Binding of a minibinder to an ECF sigma-24 subunit

The target is the ECF subfamily RNA polymerase sigma-24 subunit from Bacillaceae.

Target sequence: MNNGKEELVMNWYEQYYDDIYRFILYMIGDKQCCEDLVHDTFLRAYTAVDGFENRSAVKTWLFSIAKFLVIDEIRKRKRKRLFSTVGLNQEIPSSFNLELHLENKEFVLQQMEKIQNLKPNYRLVLTLKKIEDCTTKEIAEILNWSETKVRKTLSRALHSLKKMNEVGGEIHGE

Starting binder: MSKDELLSYFDGKHLTPEELAKRAEERLQEFRQILKEKREFMERQAQEGNEMSDDELISRFMERRRLRRQ

Predicted complex (target, then binder):
């Protein structure tokens, strides 16, 4: 029984659950899938904890695991659409959104929809930078990119998001 | 709504401190149970002589868990 390792990962789960969940939710947009991917992230962290000797950057390491799982899920969904001519994704979030306050529901759904329409690399950098408050260096580490690529990709992602807000005049945030 | 307000809304930070603590405790107990179930699954696979990688075993465990929830 690895009680010490279990308690370490349980502490990380308590401390980082919301960060990992939020990251995955902005990447996938499916509340039901998000819970499974969060648990999968921490299960993989538990299994790999013996090889993690770096006491700093636990959050960065957890994001790197979550990133692999999210990208795999996005690729699976893309393949399913290509093999199915009827593979429209649900854009309305699951039962989690039924608990949102009604006055803000449409605004929240619109913001998530805009992010979901971005390329995966754009979603990654925007979510990590703007939602999770990661530094450029941390994002480079999580994604295994150069800091230059992070900066360029973030600039392009912000530009793309701005264009959606301007062109989508039917969105009342002009 | 600011970015911070939007994030708080999704994270359930509009809940009372008591509701947040209850949710946090429920999640901890759920994950502890998942760890126990995963350990039992891995032991069973070892007894059956399966030599799949840890990543493959975790993927299989998560798929089985998802199907049971259906």
């Amino acid at each position: 029984m690895n009680n010490g390792k279990e308690e370490l990962v349980m502490n990380w789960y308590e401390q980082y659950y919301d960060d990992i969940y939020r990251f995955i939710l902005y990447m996938i947009g499916d509340k039901q899938c998000c819970e499974d991917l969060v648990h999968d992230t921490f299960l993989r962290a538990y299994t790999a904890v013996d090889g993690f000797e770096n006491r700093s950057a636990v959050k960065t390491w957890l994001f790197s695991i979550a990133k692999f799982l999210v990208i795999d899920e996005i690729r699976k969904r893309k393949r399913k659409r290509l093999f199915s001519t009827v593979g429209l994704n649900q854009e309305i979030p699951s039962s989690f959104n039924l608990e949102l306050h009604l006055e803000n529901k449409e605004f929240v759904l619109q913001q998530m929809e805009k992010i979901q329409n971005l390329k995966p690399n754009y979603r990654l950098v925007l979510t990590l930078k703007k939602i999770e408050d990661c530094t450029t260096k941390e994002i480079a580490e999580i994604l295994n990119w150069s800091e230059t690529k992070v900066r360029k990709t973030l600039s392009r992602a912000l530009h793309s998001l701005k264009k959606m807000n301007e062109v989508g005049g039917e969105i009342h945030g002009e | 709504m600011s970015k911070d307000e939007l994030l708080s809304y999704f994270d359930g930070k509009h809940l009372t401190p008591e509701e947040l603590a209850k949710r946090a405790e429920e999640r901890l107990q759920e994950f502890r149970q998942i760890l126990k179930e995963k350990r039992e699954f891995m032991e069973r696979q070892a007894q059956e002589g399966n030599e799949m990688s840890d990543d493959e075993l975790i993927s299989r465990f998560m798929e089985r868990r998802r199907l049971r929830r259906q």

All structures and binding effects described here are predicted by computation, not measured in the laboratory.

1. In silico, the affinity of the L6->F/L7->M variant is on par with that of the starting binder, which remains the incumbent, or best design so far. In binder helix 1, the leucines only graze target Y26 and R22. F6 rests against both, and M7 reaches target D18 and Y21, yet the added contact brings no evident benefit.

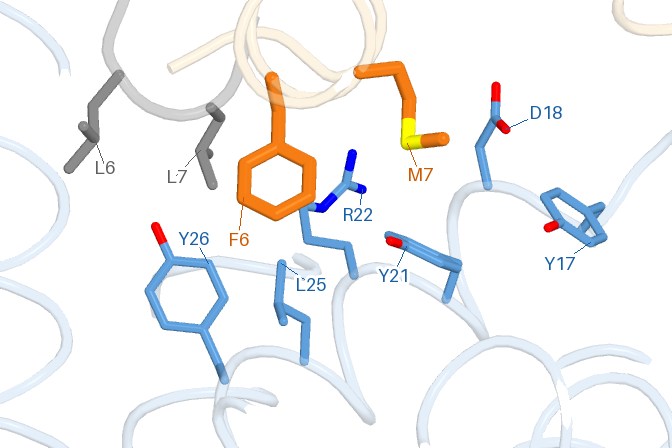
L6->F/L7->M near target D18, Y21, R22 and Y26, with the old binder overlaid on the new pose; old side chains are gray, new ones orange and target residues blue. Each close-up shows one of several predicted models, with close polar atoms joined by dashes; the text goes by what most predictions agree on, which may be fewer bonds.

2. R27->Y/F31->W is likely to be highly detrimental to binding, and is discarded. In helix 2, Y27 keeps the arginine's contacts with target Y13 and Y17 and hydrogen-bonds to target D18. W31 gains target V9 and Y46 but leaves H39, while binder K38 loses its hydrogen bond to target T47. The bulky indole may fit poorly, or the arginine's charge may be missed.

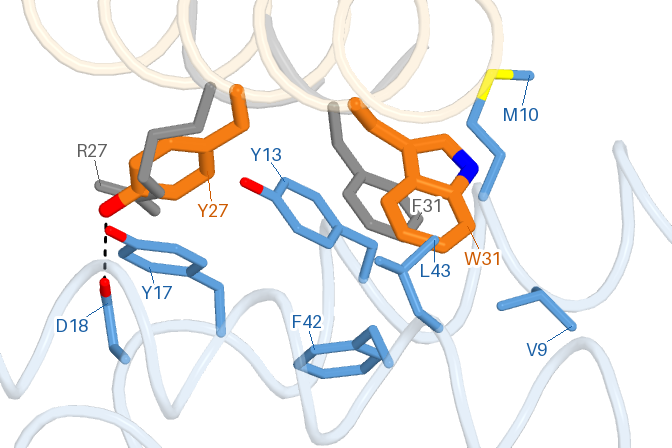
R27->Y/F31->W with target V9, M10, Y13, Y17, D18, F42 and L43.

3. The binder bearing R65->K/R66->L is predicted to hold the target less well than the incumbent, and is dropped. Both helix 3 arginines form salt bridges with target D36. In the shifted pose K65 preserves its bridge, but L66 offers the carboxylate only a nonpolar surface, a plausible source of the decline.

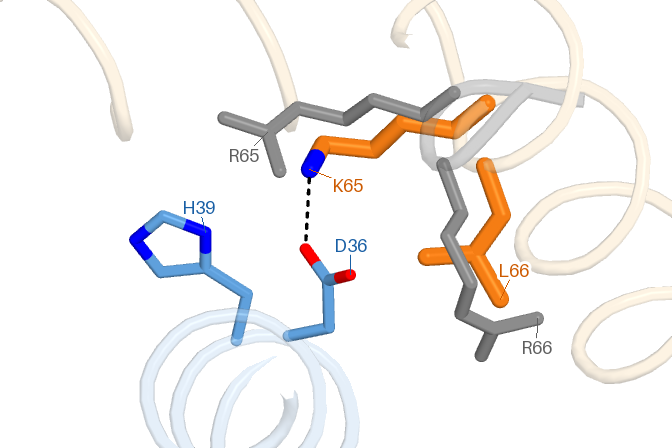
R65->K/R66->L beside target D36 and H39.

4. For the binder carrying K3->F/M42->R, modelled association is favored over the incumbent's, and both replacements are carried forward. In helix 1, K3 only brushes target I131 and D133, whereas F3 settles against target Y26, Q111, I115 and I131. Position 42, in helix 2, has no lasting contact either way. Burial of the ring in largely nonpolar surroundings could explain the gain, although the pose also moves and neither replacement is tested alone.

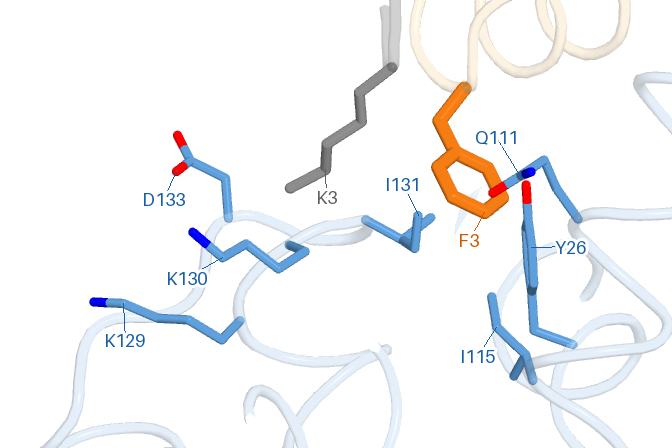
K3->F with target Y26, Q111, I115 and I131.

5. With R27->Q/I34->F, the prediction is for greatly weakened binding, so the incumbent stays. In this incumbent, R27 lies along target Y13 and Y17 and forms a salt bridge with target D18. Neutral Q27 gives up Y17 and D18 and hydrogen-bonds to target H39, while F34, also in helix 2, trades target H39 for T47. The pose shifts, and binder F31 loses target Y13. Losing the arginine and enlarging position 34 may both unsettle the helix.

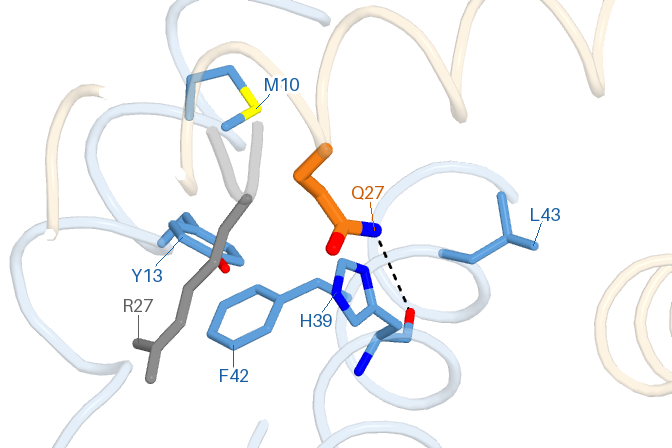
R27->Q near target M10, Y13 and H39, with the old binder overlaid on the new pose.

6. The replacements E26->Q/E63->A leave computed binding about the same and are not kept. These positions, in helices 2 and 3, have no stable contact with the target before or after, which probably explains their tolerance.

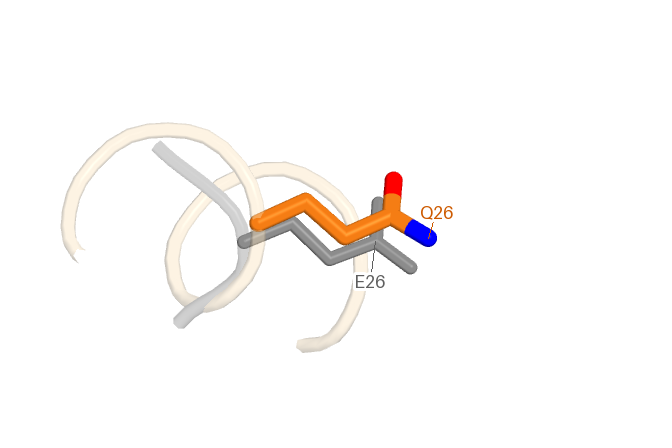
E26->Q, with no target residue close enough to be drawn.

7. In silico, the S8->A/I58->V variant matches the incumbent in affinity and does not displace it. Position 8, in helix 1, stays clear of the target. In helix 3, V58 meets target L43 and R44 just as isoleucine does, so a slightly smaller branched side chain appears sufficient.

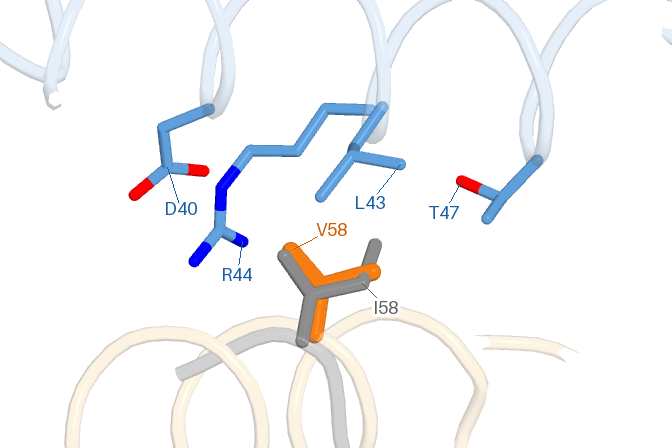
I58->V with target D40, L43, R44 and T47.

8. L6->F/F10->L is likely neutral for binding, and the incumbent stands. F6 retains the leucine's contacts with target V108 and M112 and adds Y26. Further along helix 1, L10 loses the ring's hold on target Y21, L25 and L98. Either the effects offset each other or these contacts contribute little.

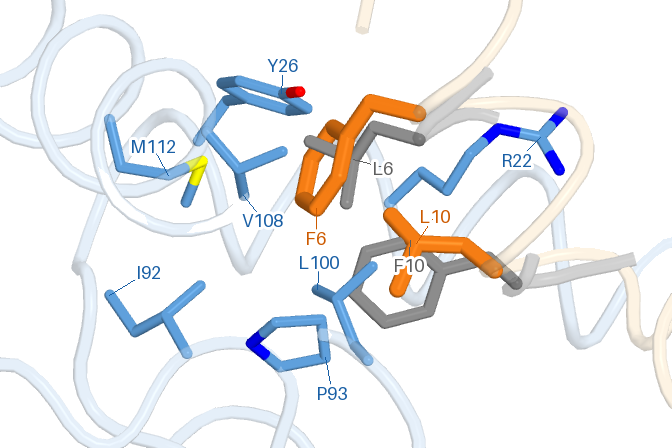
L6->F/F10->L near target R22, Y26, V108 and M112.

9. The binder bearing L6->F/K38->F is expected to hold the target better than the incumbent, and takes its place. In helix 2, K38 touches target L43, while F38 spans L43 and T47, where a ring can cover the leucine side chain and the threonine methyl group. The pose shifts: binder I58 regains target T47, binder I34 leaves target L43, and position 6 loses its steady contact with target V108 and M112. F38 is the likelier contributor, since rounds 1 and 8 show no gain with F6, but it is not isolated.

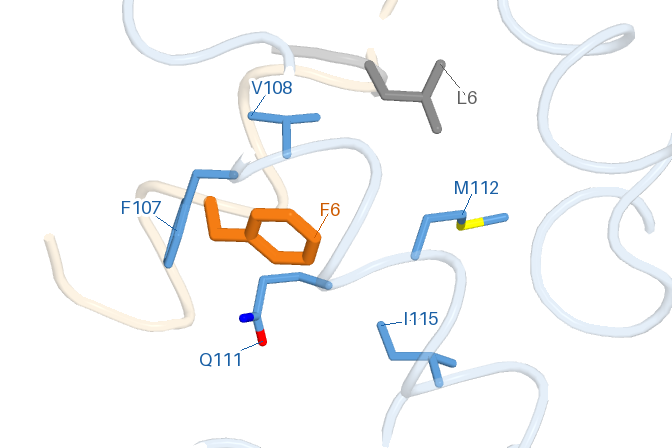
L6->F near target V108, Q111 and M112, with the old binder overlaid on the new pose.

10. For the binder carrying L7->M/E30->K, predicted association is on par with the incumbent's, and neither replacement is retained. M7 exchanges a glancing contact with target Y26 for a firmer one with R22. In helix 2, K30 still touches target H39 and turns a like-charge approach to target E35 into a salt bridge. The contacts do not explain why this fails to help.

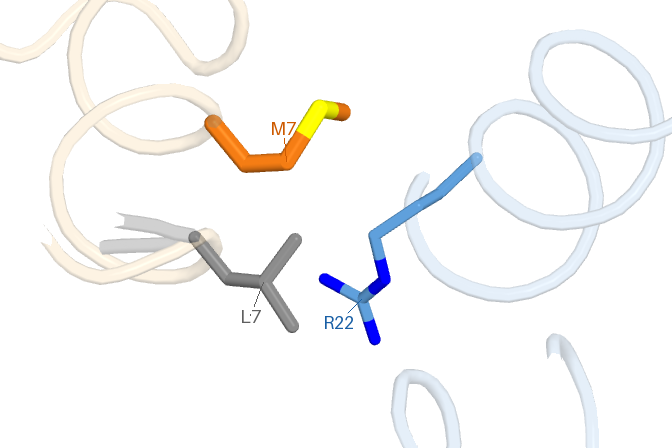
L7->M beside target R22, with the old binder overlaid on the new pose.

11. With E26->Q/L28->I, computed binding is essentially unchanged, as is the incumbent. Position 26 again makes no steady contact. In the shifted pose, helix 2 residue I28 keeps target E14 and exchanges M10 for Y13, suggesting that either aliphatic shape serves here.

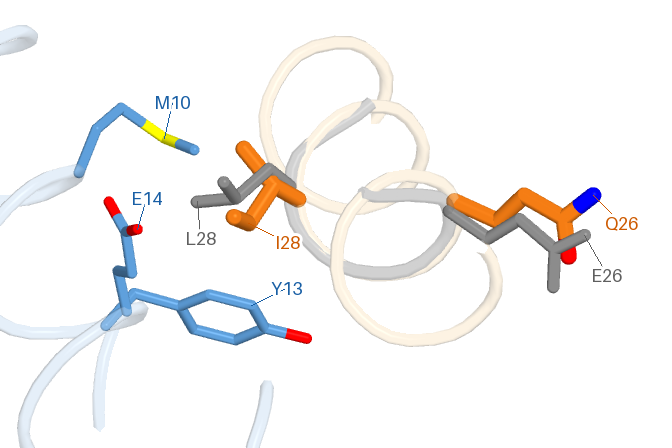
E26->Q/L28->I with target M10, Y13 and E14.

12. The replacements F31->N/I58->Y cause a large decline in predicted binding and are rejected. F31 sits among target V9, M10, Y13, H39 and F42. The small, polar N31 hydrogen-bonds to H39 but gives up V9 and F42, probably leaving this hydrophobic site underfilled. Y58 keeps target L43, R44 and T47, though its bulk may also cost something. As the pose moves, binder R27, D54 and S59 lose their links to target D18, T47 and R44, respectively.

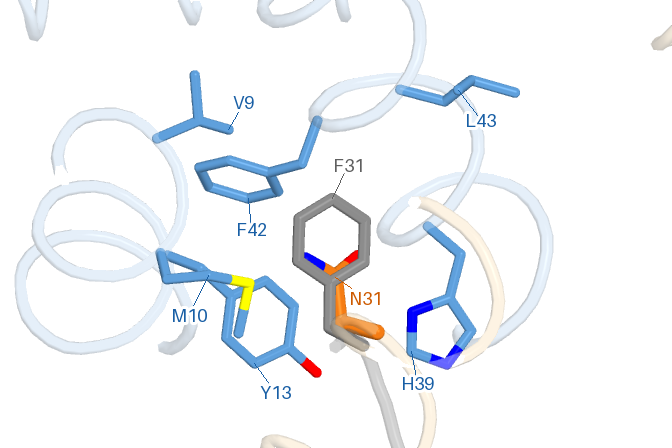
F31->N with target V9, M10, Y13, H39 and F42.

13. In silico, the affinity of the E30->K/R65->Y variant is level with that of the incumbent, which stays. K30 again pairs with target E35. Y65 forfeits the salt bridge to target D36 and only skims it, while binder R66 gains close contact with D36 in a shifted pose. The bridge from position 65 therefore seems dispensable, at least alongside K30.

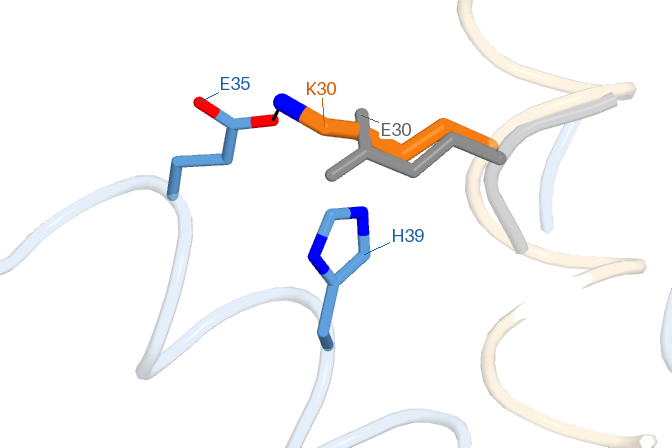
E30->K beside target E35 and H39.

14. Y9->A/R39->K is likely neutral for binding and is not adopted. In helix 1, Y9 leans on target F96, whereas A9 only grazes target N104, K105 and V108 as the pose changes. In helix 2, K39 preserves the salt bridge to target E6 and adds contact with target M1 and Y46. The tyrosine ring appears to be expendable.

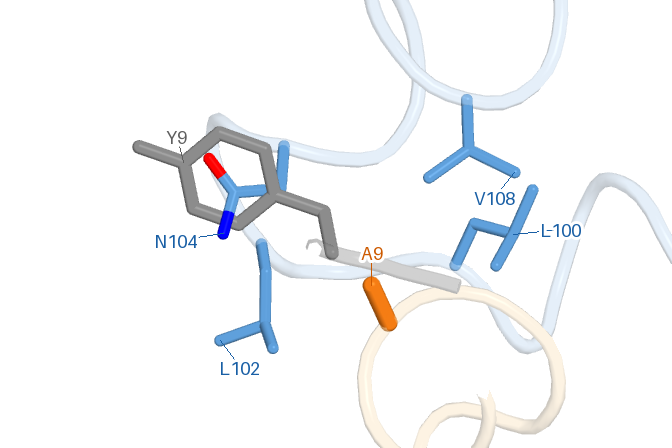
Y9->A near target L100, L102, N104 and V108, with the old binder overlaid on the new pose.

15. The binder bearing R39->K/M52->L is modelled to hold the target about as well as the incumbent, and is set aside. Despite a shift in pose, K39 again bridges to target E6 and touches Y46, so either positive side chain seems to serve. Loop position 52 has no lasting contact with either residue in place.

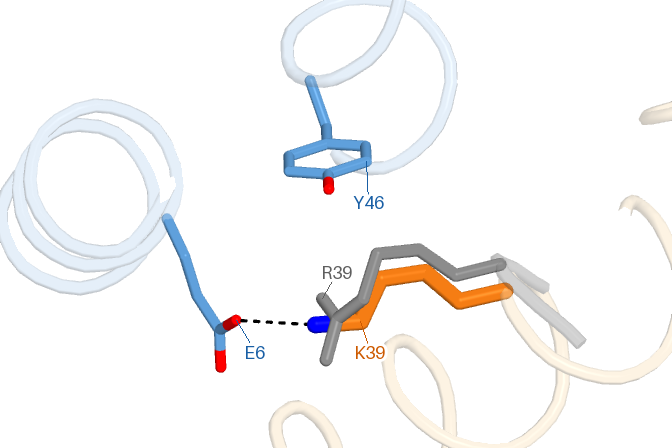
R39->K with target E6 and Y46.

16. For the binder carrying L7->A/F31->Y, computed association is comparable to the incumbent's, and nothing is carried forward. Position 7 remains marginal. In a shifted pose, Y31 keeps target V9, M10, Y13 and F42, leaves H39, and hydrogen-bonds to the F42 backbone. Set against rounds 2 and 12, this suggests that the site suits a single six-membered ring.

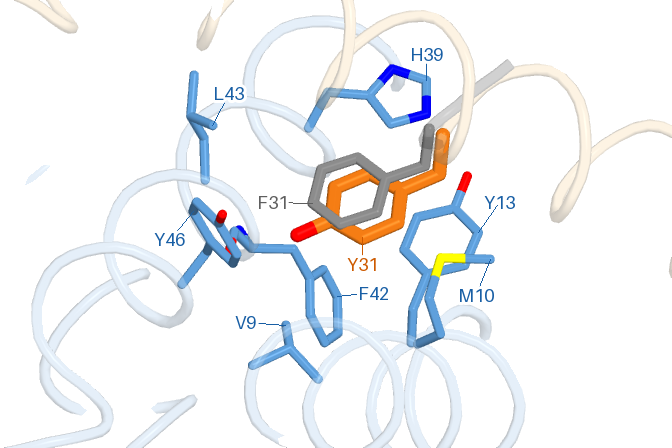
F31->Y with target V9, M10, Y13, H39 and F42.

17. With H14->R/L35->I, predicted binding hardly changes, and the incumbent holds. In the loop, R14 brushes target F96, where histidine has no steady contact. In helix 2, I35 keeps target E6 and Y46 but loses M10, apparently conserving enough of the leucine's nonpolar contact.

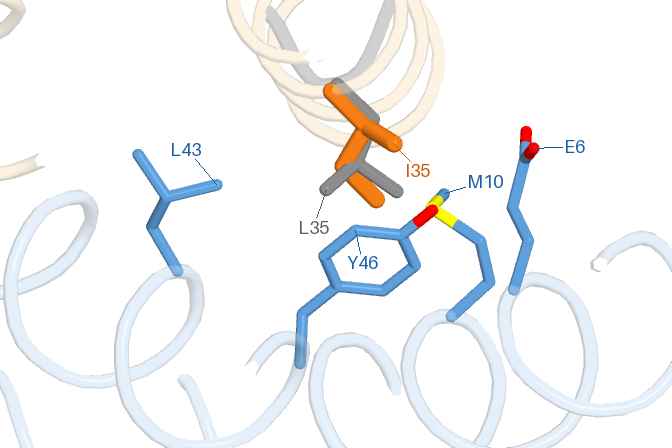
L35->I with target E6, M10, L43 and Y46.

18. The replacements L7->M/F10->L produce no appreciable change in modelled binding and are not kept. As the pose moves, M7 makes no stable contact, and position 10 trades target Y26 and M112 for R22. As in round 8, losing this ring has no evident cost, consistent with a loosely placed helix 1.

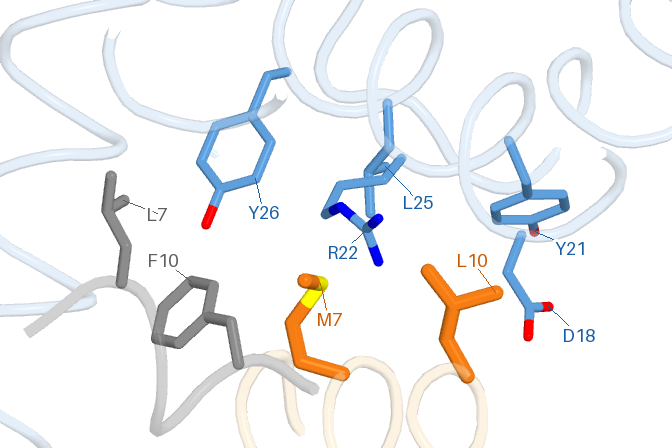
L7->M/F10->L near target R22, L25 and Y26, with the old binder overlaid on the new pose.

The best design is the incumbent from round 9, carrying K3->F/L6->F/K38->F/M42->R. It is predicted to bind better than the starting binder, and its interface is modelled with confidence.

Final binder: MSFDEFLSYFDGKHLTPEELAKRAEERLQEFRQILKEFREFRERQAQEGNEMSDDELISRFMERRRLRRQ

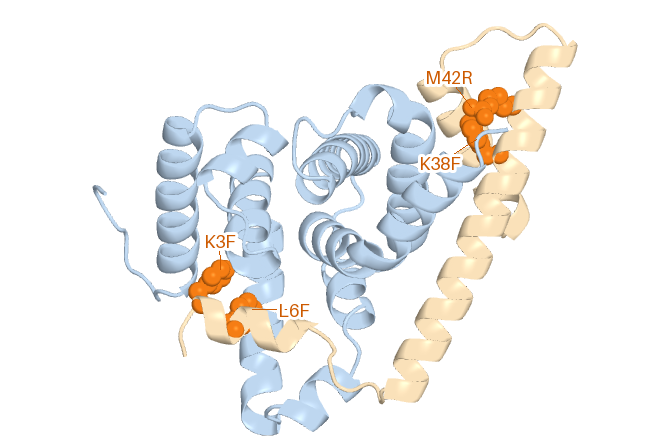
The final complex, with the target pale blue, the binder pale orange and side chains that differ from the start shown as orange spheres.

The predictions favor an interface carried by binder helices 2 and 3. At its center, position 31 takes phenylalanine or tyrosine against target V9, M10, Y13 and F42. Aliphatic residues suit positions 28, 35 and 58, and phenylalanine at 38, covering target L43 and T47, accompanies a predicted gain. Around this core, the favored design pairs charges: binder R27 with target D18, R32 with target E6 and E7, arginine or lysine at 39 with target E6, D55 with target R44, and R66 and its neighboring arginines with target D36.

Helix 1 is more permissive, and its contacts vary from pose to pose. F3 accompanies a predicted gain but has no steady contact in the final model, while replacements at positions 7 to 10 make little difference.

The predictions disfavor variants that replace R27, put tryptophan or asparagine at 31, place an aromatic ring at 34 or 58, or combine leucine at 66 with lysine at 65. Each of these comes from a paired replacement, so the cost of any single change remains an inference.